Engineer: The target is a PqqD family protein from an Oscillospiraceae bacterium: MMLPRSRHLSLKYKFVVREIDGTHVAVAVGKDNEKFNGMIKLNSSGFFIFNLLKNGDVDLDEIVSKLVEKYDVSAENATEVVNAFLDPFKKNNLLEE

The starting nanobody, numbered sequentially along its chain, is: QVQLQESGGGLVQAGGSLRLSCAVSGSDFIVISRDWYRQAPGKQRELVASLKNPRSIKYADSVKGRFTITRDNAKNTVYLQMNSLKPEDTAVYYCHAAFGFNRLPFFEIMYWGQGTQVTVSS

The predicted pose of the binder on its target:
Amino acid sequence: MMLPRSRHLSLKYKFVVREIDGTHVAVAVGKDNEKFNGMIKLNSSGFFIFNLLKNGDVDLDEIVSKLVEKYDVSAENATEVVNAFLDPFKKNNLLEE
Amino acid sequence: QVQLQESGGGLVQAGGSLRLSCAVSGSDFIVISRDWYRQAPGKQRELVASLKNPRSIKYADSVKGRFTITRDNAKNTVYLQMNSLKPEDTAVYYCHAAFGFNRLPFFEIMYWGQGTQVTVSS
Repeated sequence: MMLPRSRHLSLKYKFVVREIDGTHVAVAVGKDNEKFNGMIKLNSSGFFIFNLLKNGDVDLDEIVSKLVEKYDVSAENATEVVNAFLDPFKKNNLLEE
Repeated sequence: QVQLQESGGGLVQAGGSLRLSCAVSGSDFIVISRDWYRQAPGKQRELVASLKNPRSIKYADSVKGRFTITRDNAKNTVYLQMNSLKPEDTAVYYCHAAFGFNRLPFFEIMYWGQGTQVTVSS
């Protein structure tokens, strides 16, 4: 018996990411580049969140937990960080509904 | 969706002038920078002029005193006034904009224009 998936967050478009001088740059590929033509420059912690979204099948609580584990920050600070990341992604239509 | 549209390129004789324009549409994000780059055949793309918020302006050494970057906030447009043009200024000129968030610097979103050709004949 397969359990229902919980609510999840994922990117709306497919991206490729290149590392350049310690930063990561994401670009939408194929026909998705016609829908989103920006280049997303990410610092290391931004790439950590972005990559979780790129892999998909993750909810807000899981992203928060992974930030707490990786950066040894409070859950409250991690939640604020994740929301501050997600809000502009939502406004740019970069998250799958 | 953000769009950058360049205009004003063309053919000009050495010593002449051109004014490039770059209009931006579609974004409510905080502008970090508005820049002009150029790429001559067989060369890497290089920064020509940069206007960073609120008032930081930088120029490549090769264009200082000849090129001026300005902005018109009402039109969301940045200009590059190019005076005393030389054959060495021949290149495709690209508009570039970076948008970000003041609170946490996790990412910027960068956009490039398609480029406009500037050709300076001797």

Analyst: None of these binders has been made or assayed, so all structures and binding effects are predictions.

Engineer: What does F101I+F106S+Y111H do in CDR3? On the target, F101 touches P88, F106 lies against S45, G46, V81 and F85, and Y111 meets N37 and G38.

Analyst: Predicted affinity falls sharply, and no reliable binding position emerges. Serine probably leaves a hydrophobic patch uncovered, though any of the replacements could contribute.

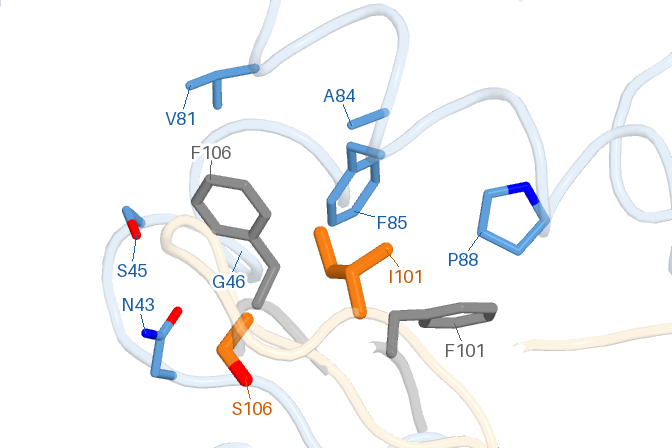
F106S and F101I near target V81, F85 and P88, with old side chains gray, new ones orange and target residues blue. Only one of the repeated predictions is pictured each time, with dashes for its possible hydrogen bonds; a bond that most other predictions lack is treated as absent in the text.

Engineer: And F106L+I109E+Y111F? Besides those aromatics, this changes I109, which rests on the target's F36.

Analyst: It is much less likely to bind, by the model, and its placement is uncertain. Putting a charge beside F36 is a plausible cost.

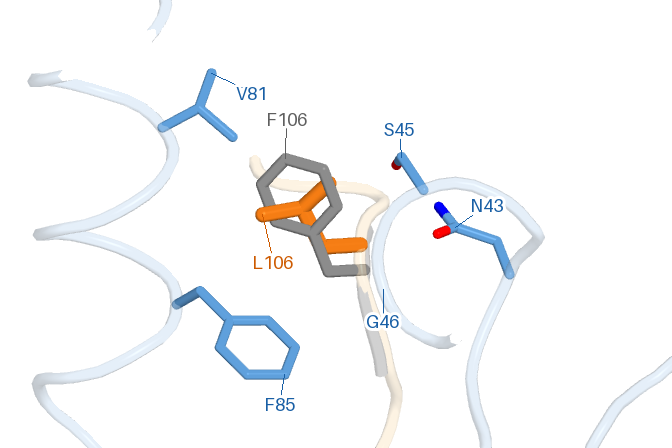
F106L with target N43, S45, G46, V81 and F85.

Engineer: What about F101W+F107R+I109G? F107 sits among the target's I40, L42, F85, P88 and F89.

Analyst: The calculation strongly disfavors it and finds no dependable arrangement. Arginine would bring charge into a nonpolar pocket, while glycine leaves no side chain to meet F36.

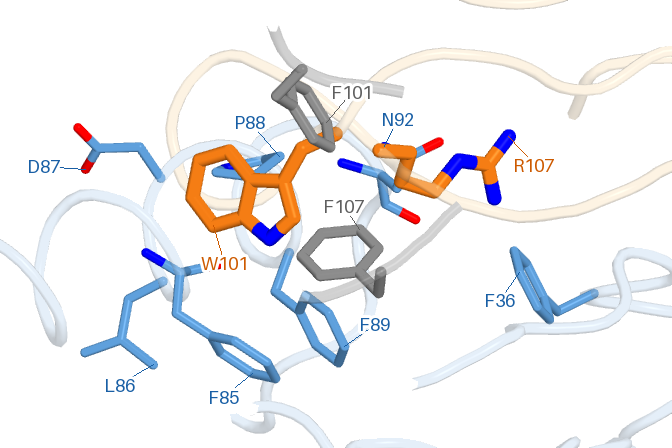
F107R and F101W laid onto the earlier design's pose, near target F85, P88 and F89.

Engineer: Suppose F107Y alone adds a hydroxyl to the ring in that pocket.

Analyst: Predicted affinity is about level, so the baseline stays. Tyrosine keeps the ring's contacts and hydrogen-bonds to the target's F85 backbone, while binder Y111 bonds to target N92. The new bonds may only repay the cost of taking polar groups out of water.

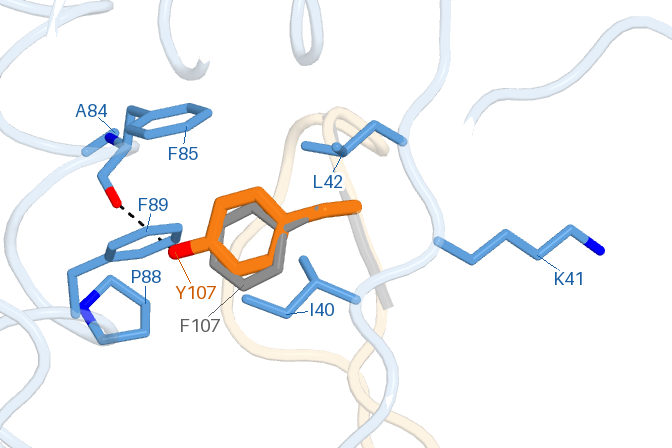
Y107 of F107Y among target I40, L42, F85, P88 and F89.

Engineer: How does F106L fare alone? F106 covers the target's helical residues S45, G46, V81 and F85, and pairs its backbone with N43.

Analyst: It is expected to enhance affinity and becomes the baseline. Leucine retains all of that and also reaches target A84, suggesting that a branched side chain fits better than a flat ring. The earlier loss involving F106L therefore probably came from its companions.

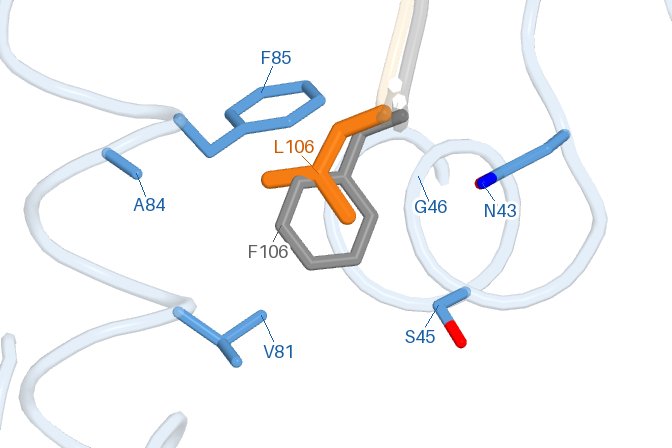
F106L beside target S45, G46, V81, A84 and F85.

Engineer: Next is L106H+F107I+Y111H, changing that leucine, the pocket ring and the tyrosine by the target's G38 loop.

Analyst: Predicted affinity drops steeply, with no trustworthy pose. Histidine is more polar than leucine and isoleucine smaller than phenylalanine, so neighboring hydrophobic anchors may weaken together.

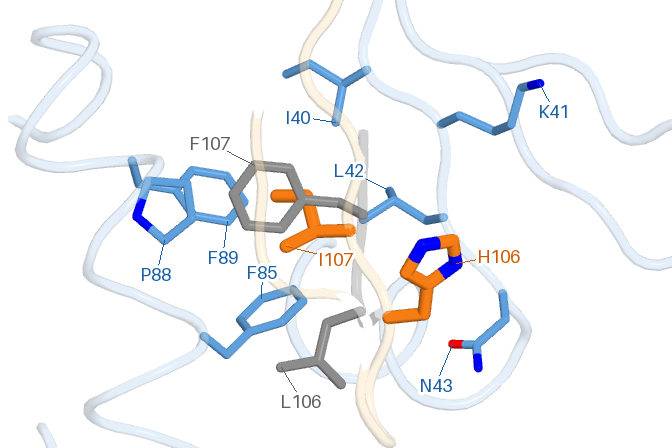
L106H and F107I near target L42, N43, F85 and F89.

Engineer: What happens with F101Y+M110A? F101 touches target P88, and M110 meets target M39 through both side chain and backbone.

Analyst: The calculation favors the pair, and both carry forward. Y101 reaches target N92 as well as P88, while binder F29 leaves N92. A110 keeps the backbone bond, and binder I109 gains target I40. The methionine side chain seems dispensable, but neither replacement can take sole credit.

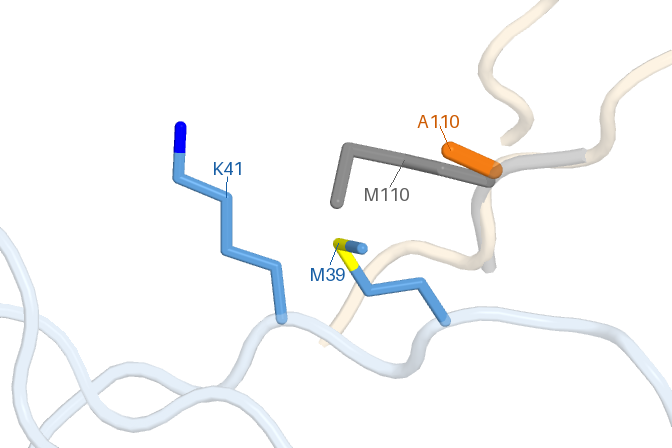
M110A beside target M39 and K41.

Engineer: Consider F107V+E108S. F107 fills the pocket, and E108 lies along target K41, backbone bonded to backbone.

Analyst: This is expected to reduce affinity greatly. Valine loses the target's I40 and F89, while serine keeps only the backbone bond to K41. An underfilled pocket is a likely cause.

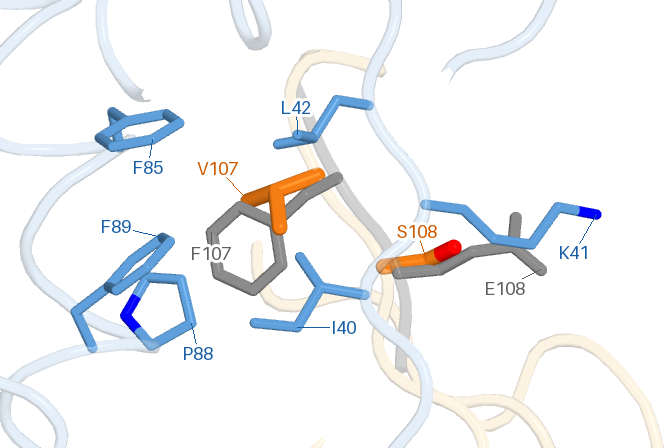
F107V and E108S with target I40, K41, F85 and F89.

Engineer: And I30S+F107V+A110D? I30 in CDR1 has no steady target contact, F107 is the pocket ring, and A110 bonds to the target's M39 backbone.

Analyst: By the model, binding is far less likely. D110 forms a salt bridge with target K41, but V107 misses I40 and P88, and binder N102 loses its bond to target A84. The charge pair apparently cannot offset those losses.

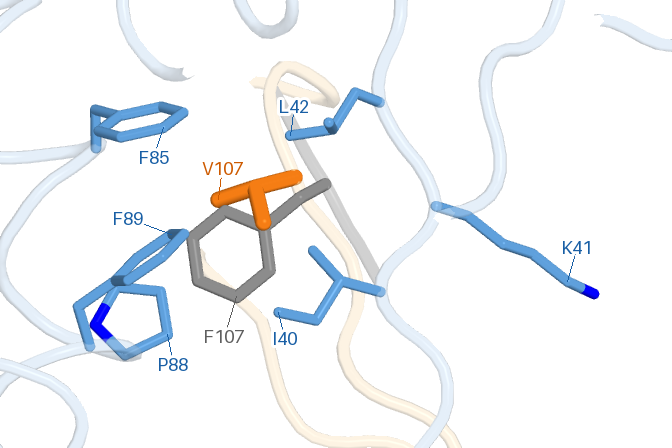
F107V among target I40, L42, F85, P88 and F89.

Engineer: What of I109L+Y111K? In the baseline, both residues touch the target's F36 and G38, and I109 also meets I40.

Analyst: Predicted affinity falls a long way. L109 trades F36 and G38 for N92, K111 keeps only F36, and the binder's N-terminus now meets N92. The F36 loop may need the shapes of isoleucine and a ring to stay covered.

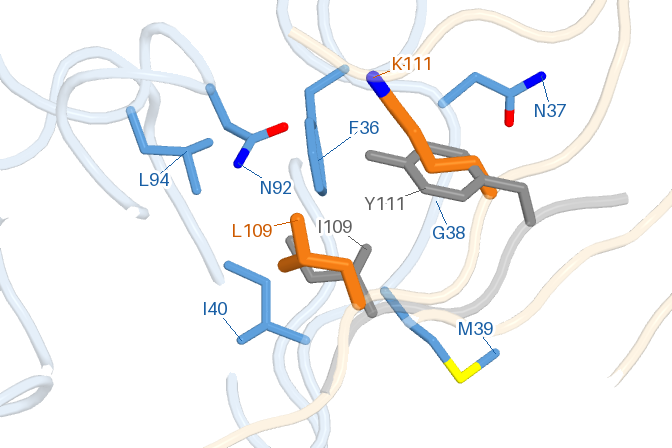
I109L and Y111K near target F36, G38, I40 and N92.

Engineer: L104G removes a side chain resting on the target's V81 and A84. Does that matter?

Analyst: The calculation heavily disfavors it. Glycine makes no lasting target contact, so it probably costs hydrophobic burial and may also loosen CDR3.

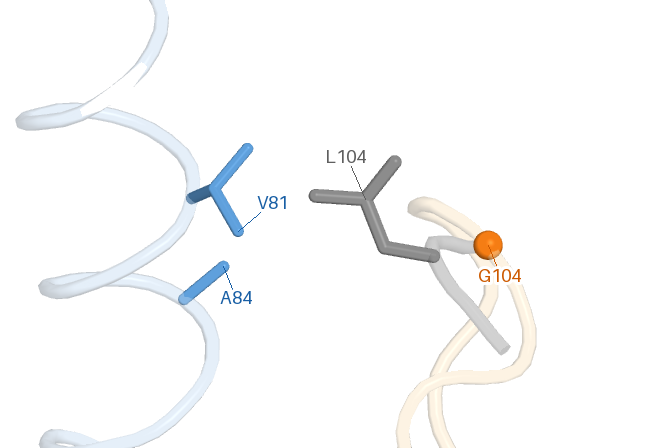
L104G opposite target V81 and A84.

Engineer: How about Y101F+E108N+Y111K? On the target, Y101 touches P88 and N92, E108 meets K41, and Y111 covers F36 and G38.

Analyst: A large fall in affinity is predicted. F101 keeps its neighbors, but N108 retains only the backbone bond, and both K111 and I109 miss G38. Lysine at 111 again coincides with poorer loop coverage, though it is never tried alone.

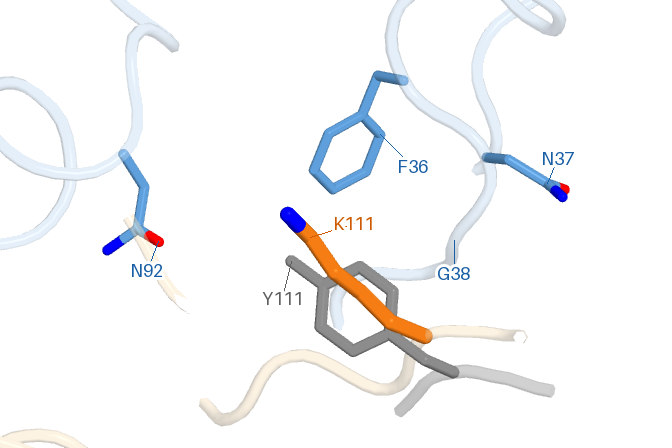
Y111K beside target F36, N37, G38 and N92.

Engineer: Then Y101V+I109S, shrinking the residues against target P88 and N92 and against F36, G38 and I40?

Analyst: It is much less likely to bind, and the model cannot place it with confidence. Both replacements remove nonpolar surface, which plausibly weakens the grip on either side of the pocket.

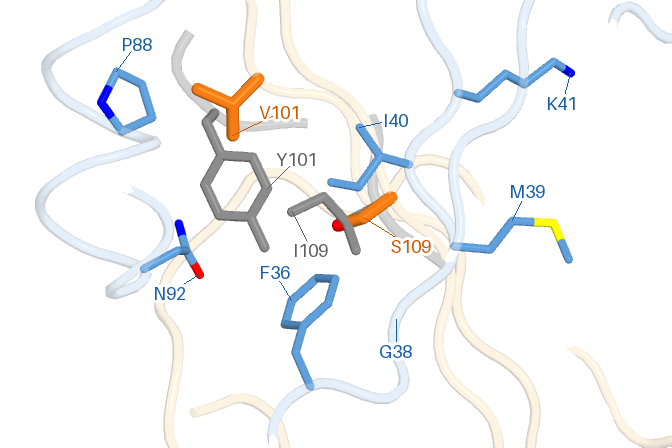
I109S and Y101V laid onto the earlier design's pose, near target F36, I40, P88 and N92.

Engineer: What does K58N+A98E+E108S give? K58 in CDR2 and A98 in CDR3 have no steady target contact, while E108 lies along target K41.

Analyst: Predicted affinity rises, making this the baseline. E98 forms a salt bridge with K41, S108 preserves the backbone bond, and N58 stays off the target. An acid may reach the lysine better from 98, although the effects are not separated.

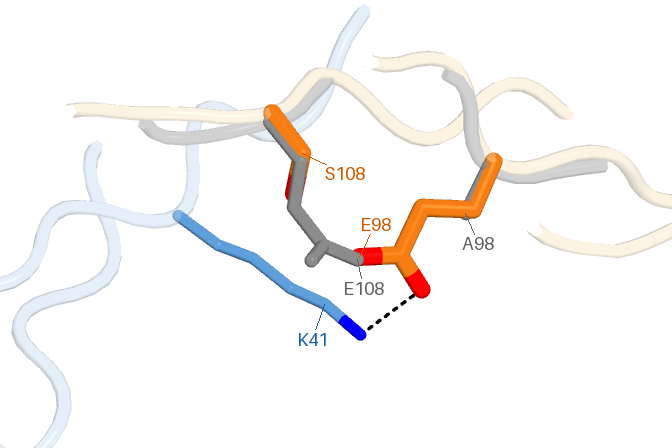
E108S and A98E around target K41.

Engineer: F99 in CDR3 also lacks a steady target contact. What about F99R?

Analyst: It is expected to reduce affinity substantially, even though R99 and Y101 both gain hydrogen bonds to target N92. The contacts don't explain this; perhaps phenylalanine supports the loop's shape.

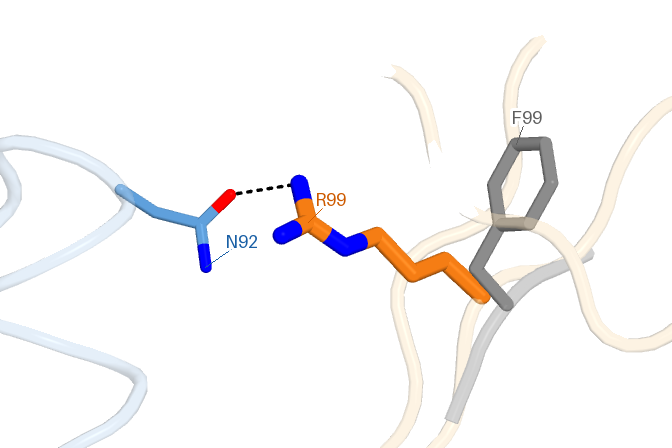
F99R near target N92.

Engineer: And N102G, where the asparagine hydrogen-bonds to the target's A84 backbone?

Analyst: Predicted affinity drops markedly. Glycine only grazes A84, and binder Y101, L104 and L106 lose contact with target N92, A84 and S45, respectively. Asparagine probably holds this stretch against the helix.

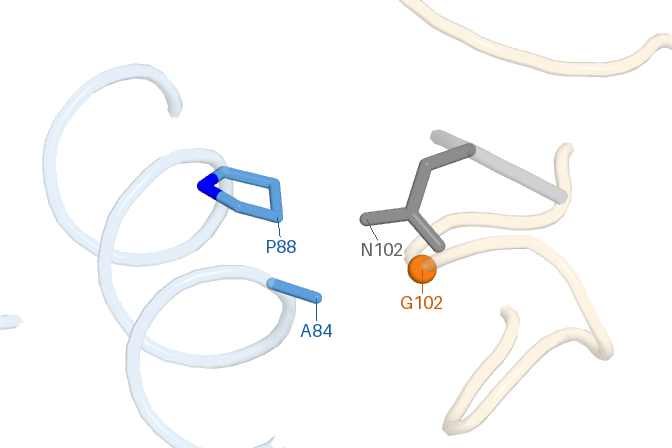
N102G beside target A84 and P88.

Engineer: Take I32Y+R34M+F107V. The CDR1 residues have no steady target contact, and F107 occupies the pocket.

Analyst: The calculation disfavors it. Y32 and M34 remain off the target, binder D28 gains target K91, and V107 loses I40. Valine again seems too short.

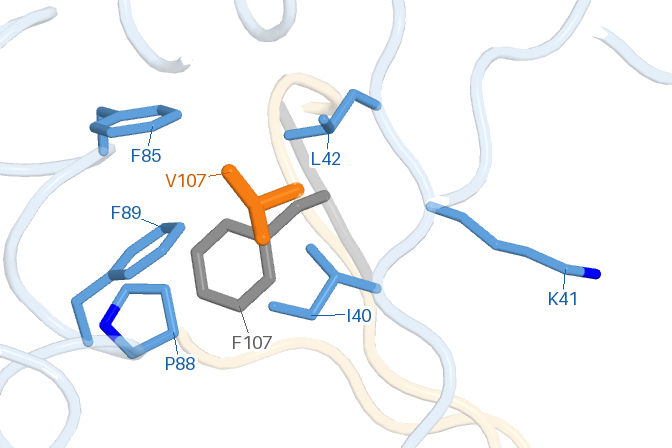
F107V with target I40, L42, F85, P88 and F89.

Engineer: What does F107V do by itself to that ring's site among target I40, L42, F85, P88 and F89?

Analyst: Predicted affinity falls sharply. Contact with I40 disappears, and new hydrogen bonds from Y101 and Y111 to target N92 do not compensate. This isolates valine as costly, probably through incomplete filling. The CDR1 replacements seem to have softened the loss, for reasons the contacts leave unclear.

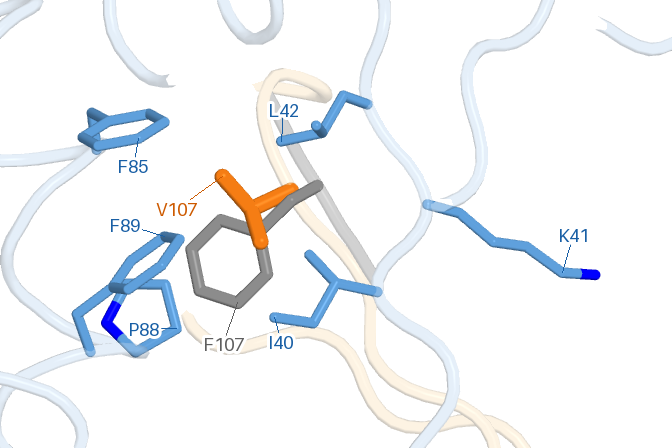
F107V in the pocket formed by target I40, L42, F85, P88 and F89.

Engineer: Which design is best overall?

Analyst: The baseline carrying K58N+A98E+F101Y+F106L+E108S+M110A, which has a confidently modelled interface and is far more likely to bind than the start, by the model: QVQLQESGGGLVQAGGSLRLSCAVSGSDFIVISRDWYRQAPGKQRELVASLKNPRSINYADSVKGRFTITRDNAKNTVYLQMNSLKPEDTAVYYCHAEFGYNRLPLFSIAYWGQGTQVTVSS

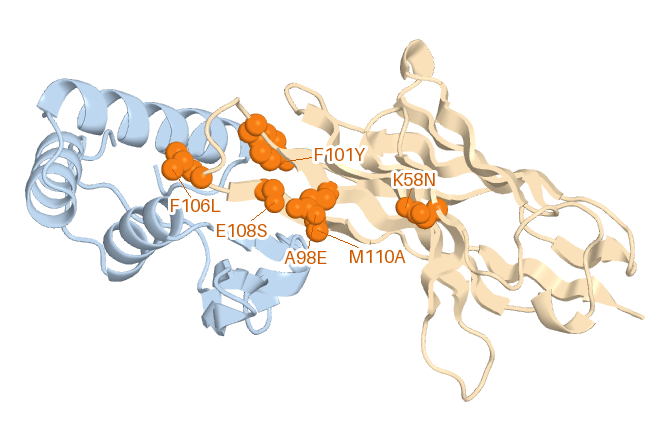
The final complex, with the target pale blue, the binder pale orange and side chains that differ from the start as orange spheres.

Engineer: So what does this target want from a binder?

Analyst: The predictions favor a CDR3 whose backbone pairs with the target's M39, K41 and N43 while its side chains cover the neighboring hydrophobic surface. Binder position 107 needs an aromatic ring, phenylalanine or tyrosine, in the pocket between I40, L42, F85, P88 and F89. Leucines at 104 and 106 suit the helix around V81 and A84, and N102 ties the loop to that helix's backbone.

At the edges, the favored designs have Y101 against the target's P88 and N92, and I109 and Y111 against F36 and G38, though the support comes from combined replacements. Positions 108 and 110 can be small, since their backbones make the bonds, and the best design meets target K41 with a glutamate at 98.

The calculations argue against valine at 107, glycine at 102 or 104, and arginine at 99. Less directly, they disfavor polar or charged residues at 106, 109 and 111. Extra hydrogen bonds to the target's N92 are not predicted to make up for lost hydrophobic fit.